The site on this VapC family toxin, from a type II toxin-antitoxin system of a Rubrobacteraceae bacterium, posed a mixed chemical problem: a nanobody had to cover aromatic and aliphatic side chains on helices while accommodating the charged residues among them. All structures and binding outcomes described here were computed, not measured.

Target sequence: MSADAGGAAQASGPTVIDASAVLAWLRDEPGSDTVAGRLDGSFLSAVNLSEVLQKHLAVGTLSGPEAAGFAGDLASLGLSVVPFREREAALAAVLWDETRRLGLGLADRACMATAVGFGLPALTADRPWAEVEWKGLSVELIR

Starting nanobody: DVQLQASGGGSVQAGGSLRLSCVASQNISDFKYMGWYRQVPGSQRERVALILGQSTFYAGSVEGRFTISRDNAKNSIYLQMNNLKPEDSAVYYCRADGSGSYWGQGTQVTVSS

The predicted pose of the binder on its target:
């Protein structure tokens, strides 16, 4: 059947999106359409926002004022930037032992901690996340 | 119904430039974001440029060579394509997203080596 070729039914529900997934959408990398279908209703840690902005400032595609307004642009898509607070910091620290062998840093753990705290899956382009075994953490890969 | 009309394609030698235009039937300030896509026959459509608020983003293959811009007064977005390469040959489409997703009809770009 020609009308059912799409995987549109797979892209539903809120997530916590990491920097690699946001960048994949912004740059139309593999998995971009999966991210596009999950933007509305989802969340982005301020730590991961900083990563996204840094990459665009470094290459000159954003100015400082444009970077300052970018969270508002994401909010218009339904993607809410959320703060990194003491609860996320504590969870990110506890996640260290399960993530260190995979080379996952603080920013990755900030996303995971946010996802655990919200009871939502973490959406990422980074395949090693799928190897993290933590009760309460669900990881979805965009590719 | 939102109508998008893309134009400005044509044939050019490698290293040349073209400017594509996309005119919308409504104020483009009403869209959440707009972009330019391209497609070679038999391949998936790929996005080459995105404009979101005041920010612009590009695929790695065109970064530094292509510039998306908009003119709200003319309800238009543009794609300035410089230093064109044969691999840039494709049908180019504009897209707008707001209350729904809308596509323009394509305009052919052909780059000769």
């Amino acid at each position: 059947m020609s009308a059912d070729a799409g995987g549109a039914a797979q892209a539903s529900g809120p997530t916590v999106i990491d920097a690699s997934a946001v960048l994949a959408w912004l740059r139309d990398e593999p998995g971009s359409d999966t991210v596009a279908g999950r933007l509305d209703g989802s969340f982005l840690s301020a730590v991961n926002l900083s990563e996204v902005l840094q990459k665009h400032l470094a290459v000159g595609t954003l100015s400082g004022p444009e970077a300052a307004g970018f969270a508002g642009d994401l909010a218009s898509l339904g993607l809410s930037v959320v703060p990194f607070r003491e609860r996320e910091a504590a969870l990110a620290a506890v996640l260290w032992d399960e993530t260190r062998r995979l080379g996952l840093g603080l920013a990755d753990r900030a996303c995971m901690a946010t996802a655990v705290g919200f009871g939502l899956p973490a959406l990422t382009a980074d395949r090693p996340w799928a190897e993290v075994e933590w009760k309460g953490l669900s990881v979805e890969l965009i590719r | 119904d939102v109508q998008l009309q893309a134009s400005g394609g044509g044939s050019v030698q490698a290293g040349g430039s073209l400017r594509l235009s996309c005119v919308a039937s409504q104020n483009i300030s009403d869209f959440k974001y707009m972009g330019w896509y391209r497609q070679v026959p038999g391949s998936q459509r790929e996005r080459v440029a995105l404009i979101l608020g005041q920010s612009t983003f590009y695929a790695g293959s065109v970064e530094g060579r292509f510039t998306i811009s908009r003119d709200n007064a003319k309800n238009s977005i543009y794609l300035q394509m410089n230093n064109l390469k044969p691999e840039d040959s494709a049908v180019y489409y504009c897209r707008a997203d707001g209350s729904g997703s809308y596509w323009g009809q394509g305009t052919q770009v052909t780059v000769s080596s």

Residues were numbered sequentially along each chain, without an antibody numbering scheme. In the starting design, binder Tyr33 of CDR1 and Leu50 and Leu52 of CDR2 gathered around target Trp25, with Tyr33 and Leu52 also reaching Leu77. Binder Phe57 lay against target Leu26, His56 and Phe70, and framework Arg47 hydrogen-bonded to the backbone of target Trp25 and Leu26. This design was the first lead, and each subsequent design was built from the current lead.

Asp30Asn, when placed in the starting design, appeared inconsequential for predicted binding. Neither side chain at this CDR1 position made lasting contact with the target, so the loss of charge probably went unfelt. Asp30 was kept.

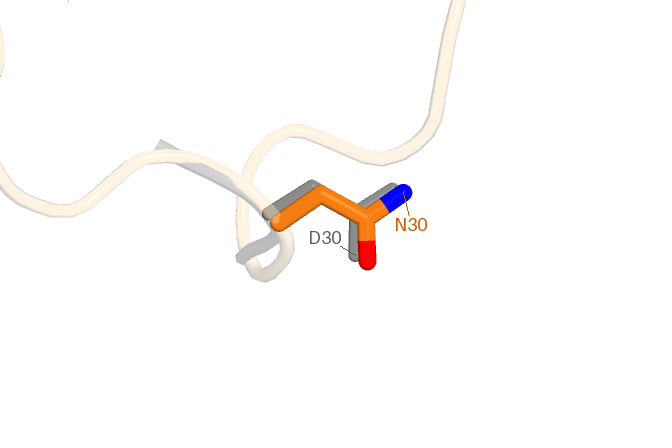
Asp30Asn, with the old side chain in gray and the new in orange; target residues, blue in these close-ups, are too distant to appear here. In every panel, a dashed line is a polar contact in that particular model; only those that persist from model to model count as bonds in the text.

The Gln54Ser and Ser99Asp variant was predicted to be the stronger binder and became the current lead. In CDR2, Ser54 only grazed target Glu66 and Asp73, as glutamine had, while position 99 in CDR3 stayed clear of the target. The contacts did not explain the gain, and neither substitution could be credited alone.

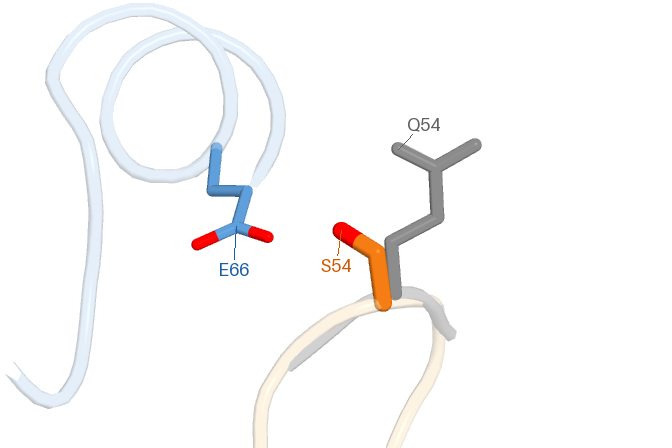
Gln54Ser, shown with target Glu66.

Gly100Arg was judged neutral for predicted binding and was not retained. Even the long, cationic arginine found no stable partner from this CDR3 position, where glycine had also had none.

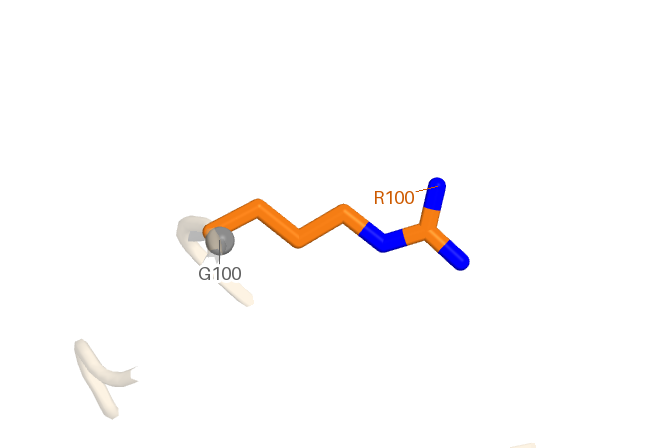
Gly100Arg, with no target residue near enough to be drawn.

Ser55Glu and Thr56Leu together appeared strongly unfavorable to predicted binding and were discarded. In the lead, these CDR2 residues lightly touched the target, Ser55 at Leu62, Phe70 and Asp73 and Thr56 at Thr61. The variant could not be reliably positioned. A glutamate near target Asp73 may have been repelled, or either larger side chain may have crowded the interface.

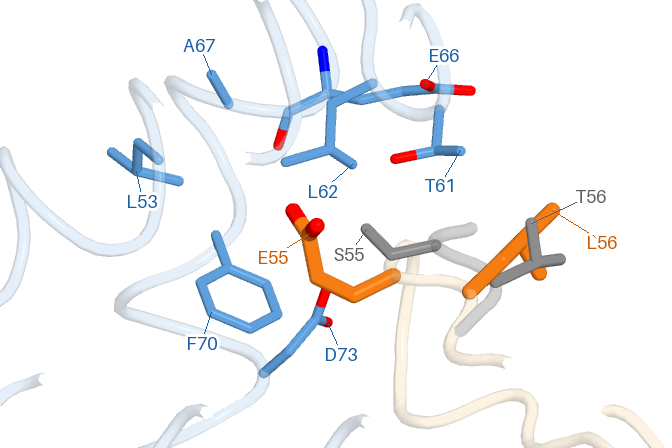
Ser55Glu and Thr56Leu overlaid on the lead's pose, with target residues including Thr61, Leu62, Glu66, Phe70 and Asp73.

The Phe57Val and Tyr58Glu variant was predicted to bind far more weakly than the current lead, which was kept. No dependable complex emerged. Binder Phe57 had rested on target Leu26, His56 and Phe70, whereas its CDR2 neighbor Tyr58 only brushed Leu26 and Arg27. Loss of the more engaged ring was the likelier cause, although this pairing could not establish it.

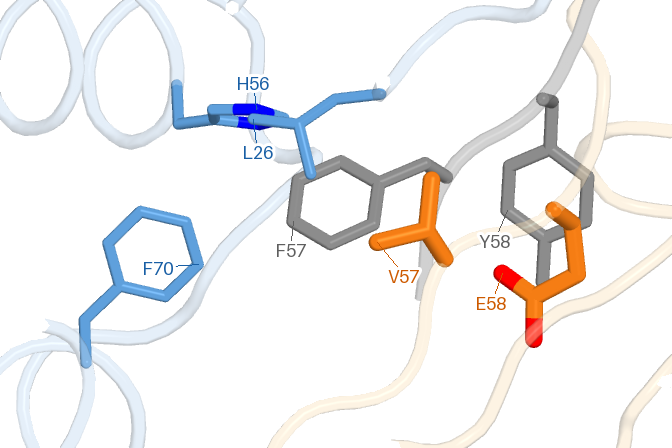
Phe57Val and Tyr58Glu, shown with target Leu26, His56 and Phe70.

Leu52Ser amounted to a large loss in predicted binding and was rejected. The CDR2 leucine had nestled among target Trp25, Phe70, Asp73 and Leu77, and with serine the binding mode became uncertain. A short, polar side chain presumably could not fill this largely hydrophobic space.

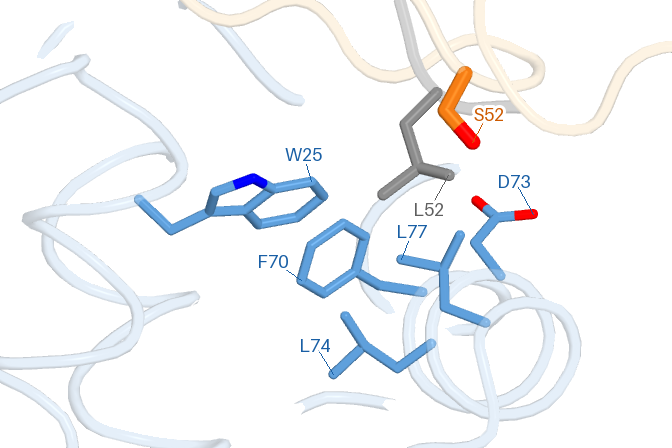
Leu52Ser overlaid on the lead's pose, with target Trp25, Phe70, Asp73, Leu74 and Leu77.

Gly100Ser, introduced into the current lead, seemed to make no difference to predicted binding. Serine, like glycine and arginine, did not engage the target from this part of CDR3, and the lead was unchanged.

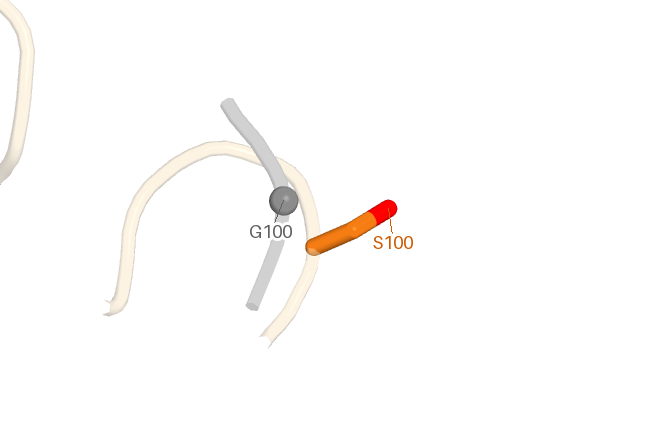
Gly100Ser, with no target residue within drawing range.

The Ala59Leu variant was computed to be the weaker binder and was set aside. Alanine, at the end of CDR2, had lightly touched target Arg27, and leucine kept no consistent contact. A hydrogen bond appeared between binder Ser55 and target Asp73 but evidently did not compensate. These small shifts left the decline largely unexplained.

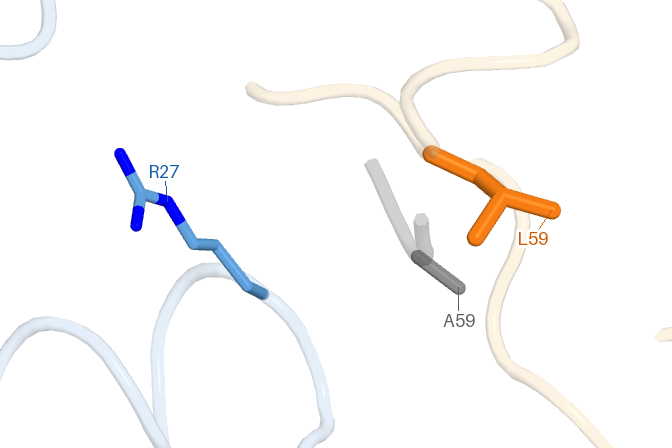
Ala59Leu, shown with target Arg27.

Gly53Arg represented a gain in predicted binding and was carried forward. The arginine itself only skimmed target Asp73 and Ser76, where glycine had skimmed Asp73. The clearer changes lay nearby in CDR2: binder Ser54 now hydrogen-bonded to target Asp73 through both backbone and side chain, and Ser55 settled against Glu66, although Leu52 lost its contact with Leu77. The substitution may have reseated the loop, and its positive charge may have suited the acidic surroundings, but no salt bridge from Arg53 was seen.

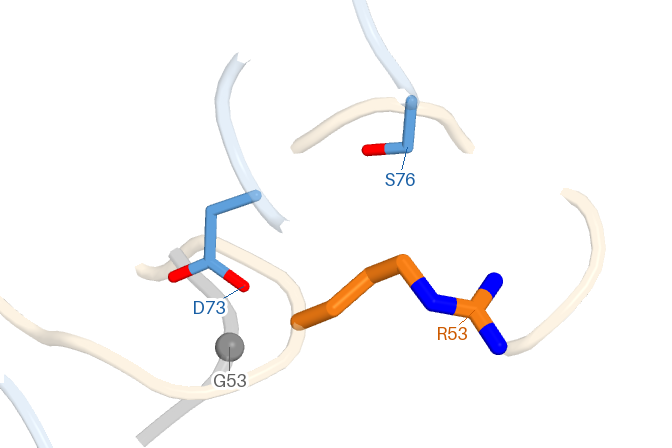
Gly53Arg, shown with target Asp73 and Ser76.

Ser101Ala appeared immaterial to predicted binding and was not adopted. This CDR3 residue had no persistent contact with the target, with or without its hydroxyl.

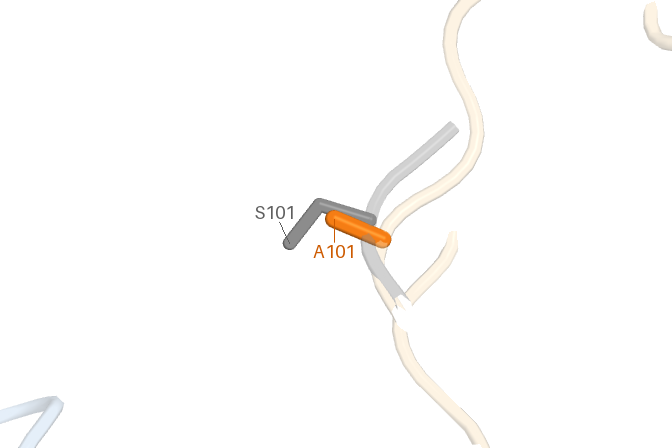
Ser101Ala, with no target residue close enough to show.

The variant carrying Lys32Leu and Phe57Pro was predicted to be much the weaker binder and was dropped. In the lead, Lys32 of CDR1 lay against target Leu77, and Phe57 against Leu26, His56, Leu62 and Phe70. The variant had no well-defined placement. Proline removed the aromatic ring and restricted the backbone, either of which could have been costly, but the contribution of Lys32Leu could not be separated.

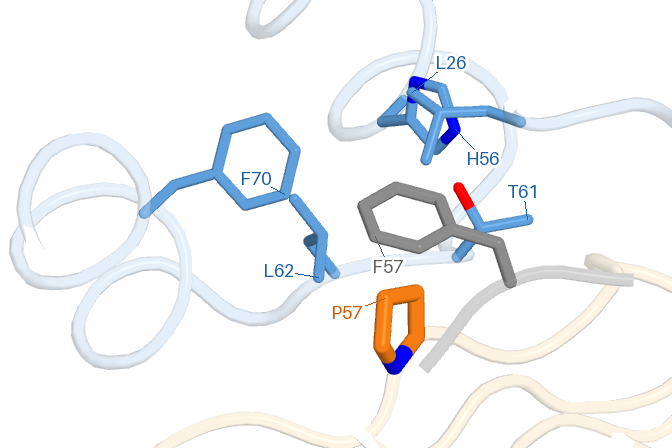
Phe57Pro, shown with target Leu26, His56, Thr61, Leu62 and Phe70.

Thr56Gly counted as a gain for predicted binding and entered the current lead. Threonine had made glancing contacts with target Thr61, Leu62 and Glu66. Glycine kept only the one with Thr61, and a backbone hydrogen bond from binder Ser55 to target Asp73 was lost. The contacts therefore did not account for the improvement; reduced crowding or greater backbone freedom in CDR2 was a possible cause.

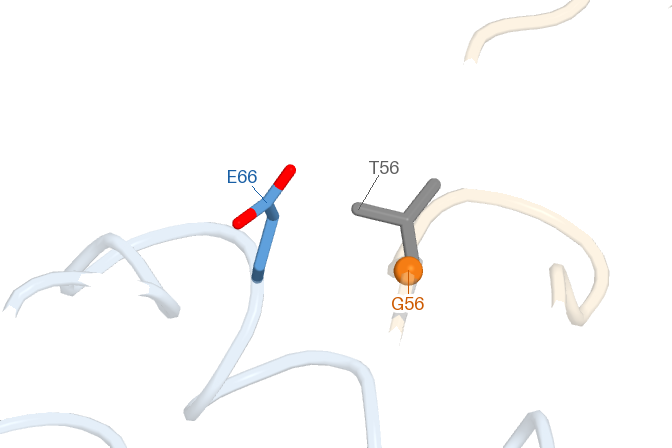
Thr56Gly, shown with target Glu66.

Leu50Tyr combined with Gly56Lys seemed highly unfavorable to predicted binding, and neither was kept. Binder Leu50 had fitted against target Trp25 and Leu26, and Gly56 had just reached Thr61, but the variant yielded no trustworthy complex. Tyrosine may have been too bulky for the leucine's place, or lysine may have hindered the loop; the design did not distinguish between these.

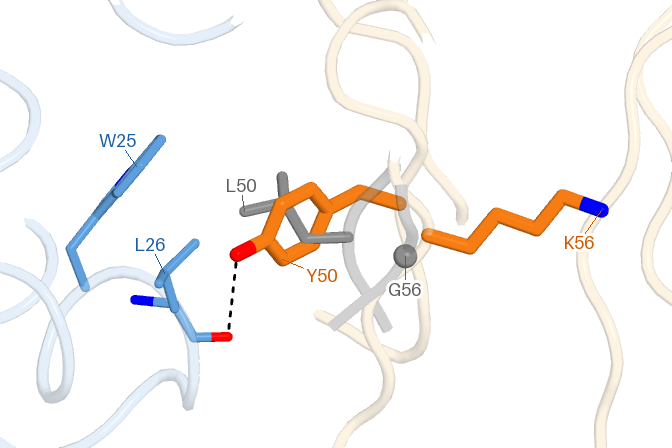
Leu50Tyr and Gly56Lys, shown with target Trp25 and Leu26.

The Phe57Tyr variant was modelled as the weaker binder, so phenylalanine remained. Tyrosine contacted the same target residues, Leu26, His56, Leu62 and Phe70. The unchanged contacts gave no direct explanation, but the added hydroxyl may have been poorly accommodated in this mostly nonpolar pocket.

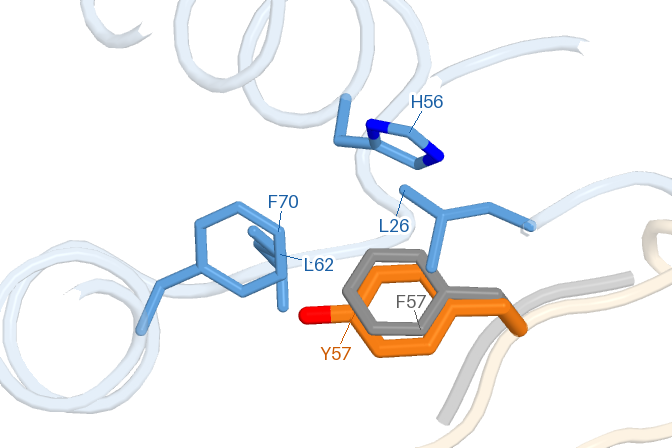
Phe57Tyr, shown with target Leu26, His56, Leu62 and Phe70.

Phe57Val alone was a large loss for predicted binding and was rejected. Of the phenylalanine's partners, target Leu26, His56, Leu62 and Phe70, valine retained only a faint touch on Leu26. Binder Leu50 also came away from target Trp25 and Leu26, and Arg47 lost its backbone hydrogen bond to target Asp28. The ring thus seemed to steady the neighboring interface, and its removal could have sufficed to explain the earlier paired losses involving this position.

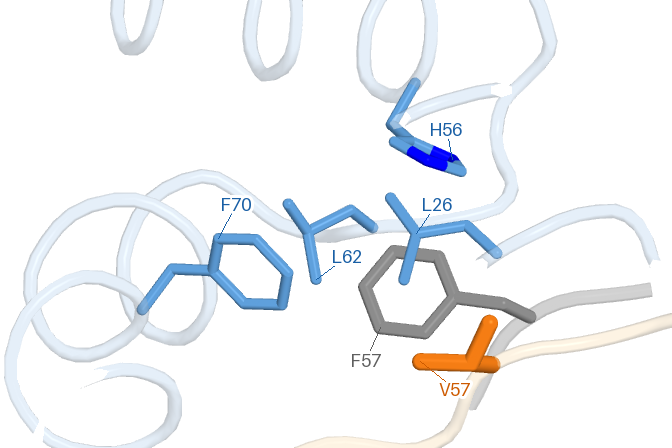
Phe57Val, shown with target Leu26, His56, Leu62 and Phe70.

The best design overall carried Gly53Arg, Gln54Ser, Thr56Gly and Ser99Asp. It was predicted to bind far better than the starting nanobody, with a confidently modelled interface.

Final nanobody: DVQLQASGGGSVQAGGSLRLSCVASQNISDFKYMGWYRQVPGSQRERVALILRSSGFYAGSVEGRFTISRDNAKNSIYLQMNNLKPEDSAVYYCRADGDGSYWGQGTQVTVSS

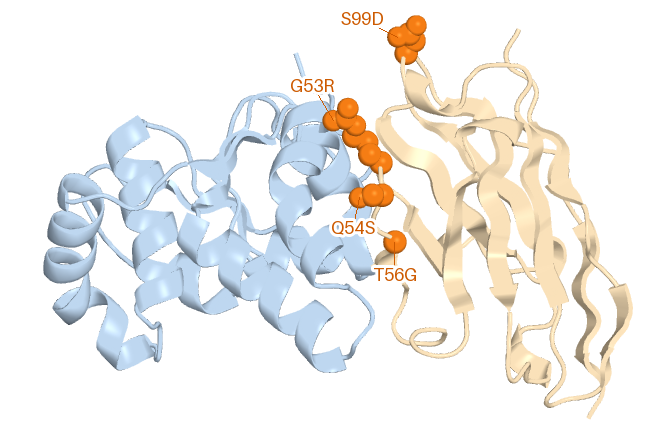
The final complex, with the target in pale blue, the binder in pale orange and side chains that differ from the start as orange spheres.

Taken together, the predictions favored a hydrophobic core supplied by CDR2: phenylalanine at binder position 57, against target Leu26, His56, Leu62 and Phe70, and leucine at 52, against Trp25 and Phe70. Binder Leu50 and Tyr33 also covered target Trp25, and Tyr33 and Lys32 covered Leu77. From the framework, Arg47 bonded to the target backbone, and Glu63 formed a salt bridge with target Arg27. None of these supporting residues was varied alone.

Beside target Asp73 and Glu66, the predictions favored arginine at binder position 53 and glycine at 56, with small serines between them, Ser54 hydrogen-bonding to Asp73. They disfavored serine at 52, valine or tyrosine at 57, leucine at 59, and the paired changes that enlarged positions 55 and 56 or 50 and 56. The substitutions tried at positions 30, 100 and 101, away from the target, offered no predicted benefit.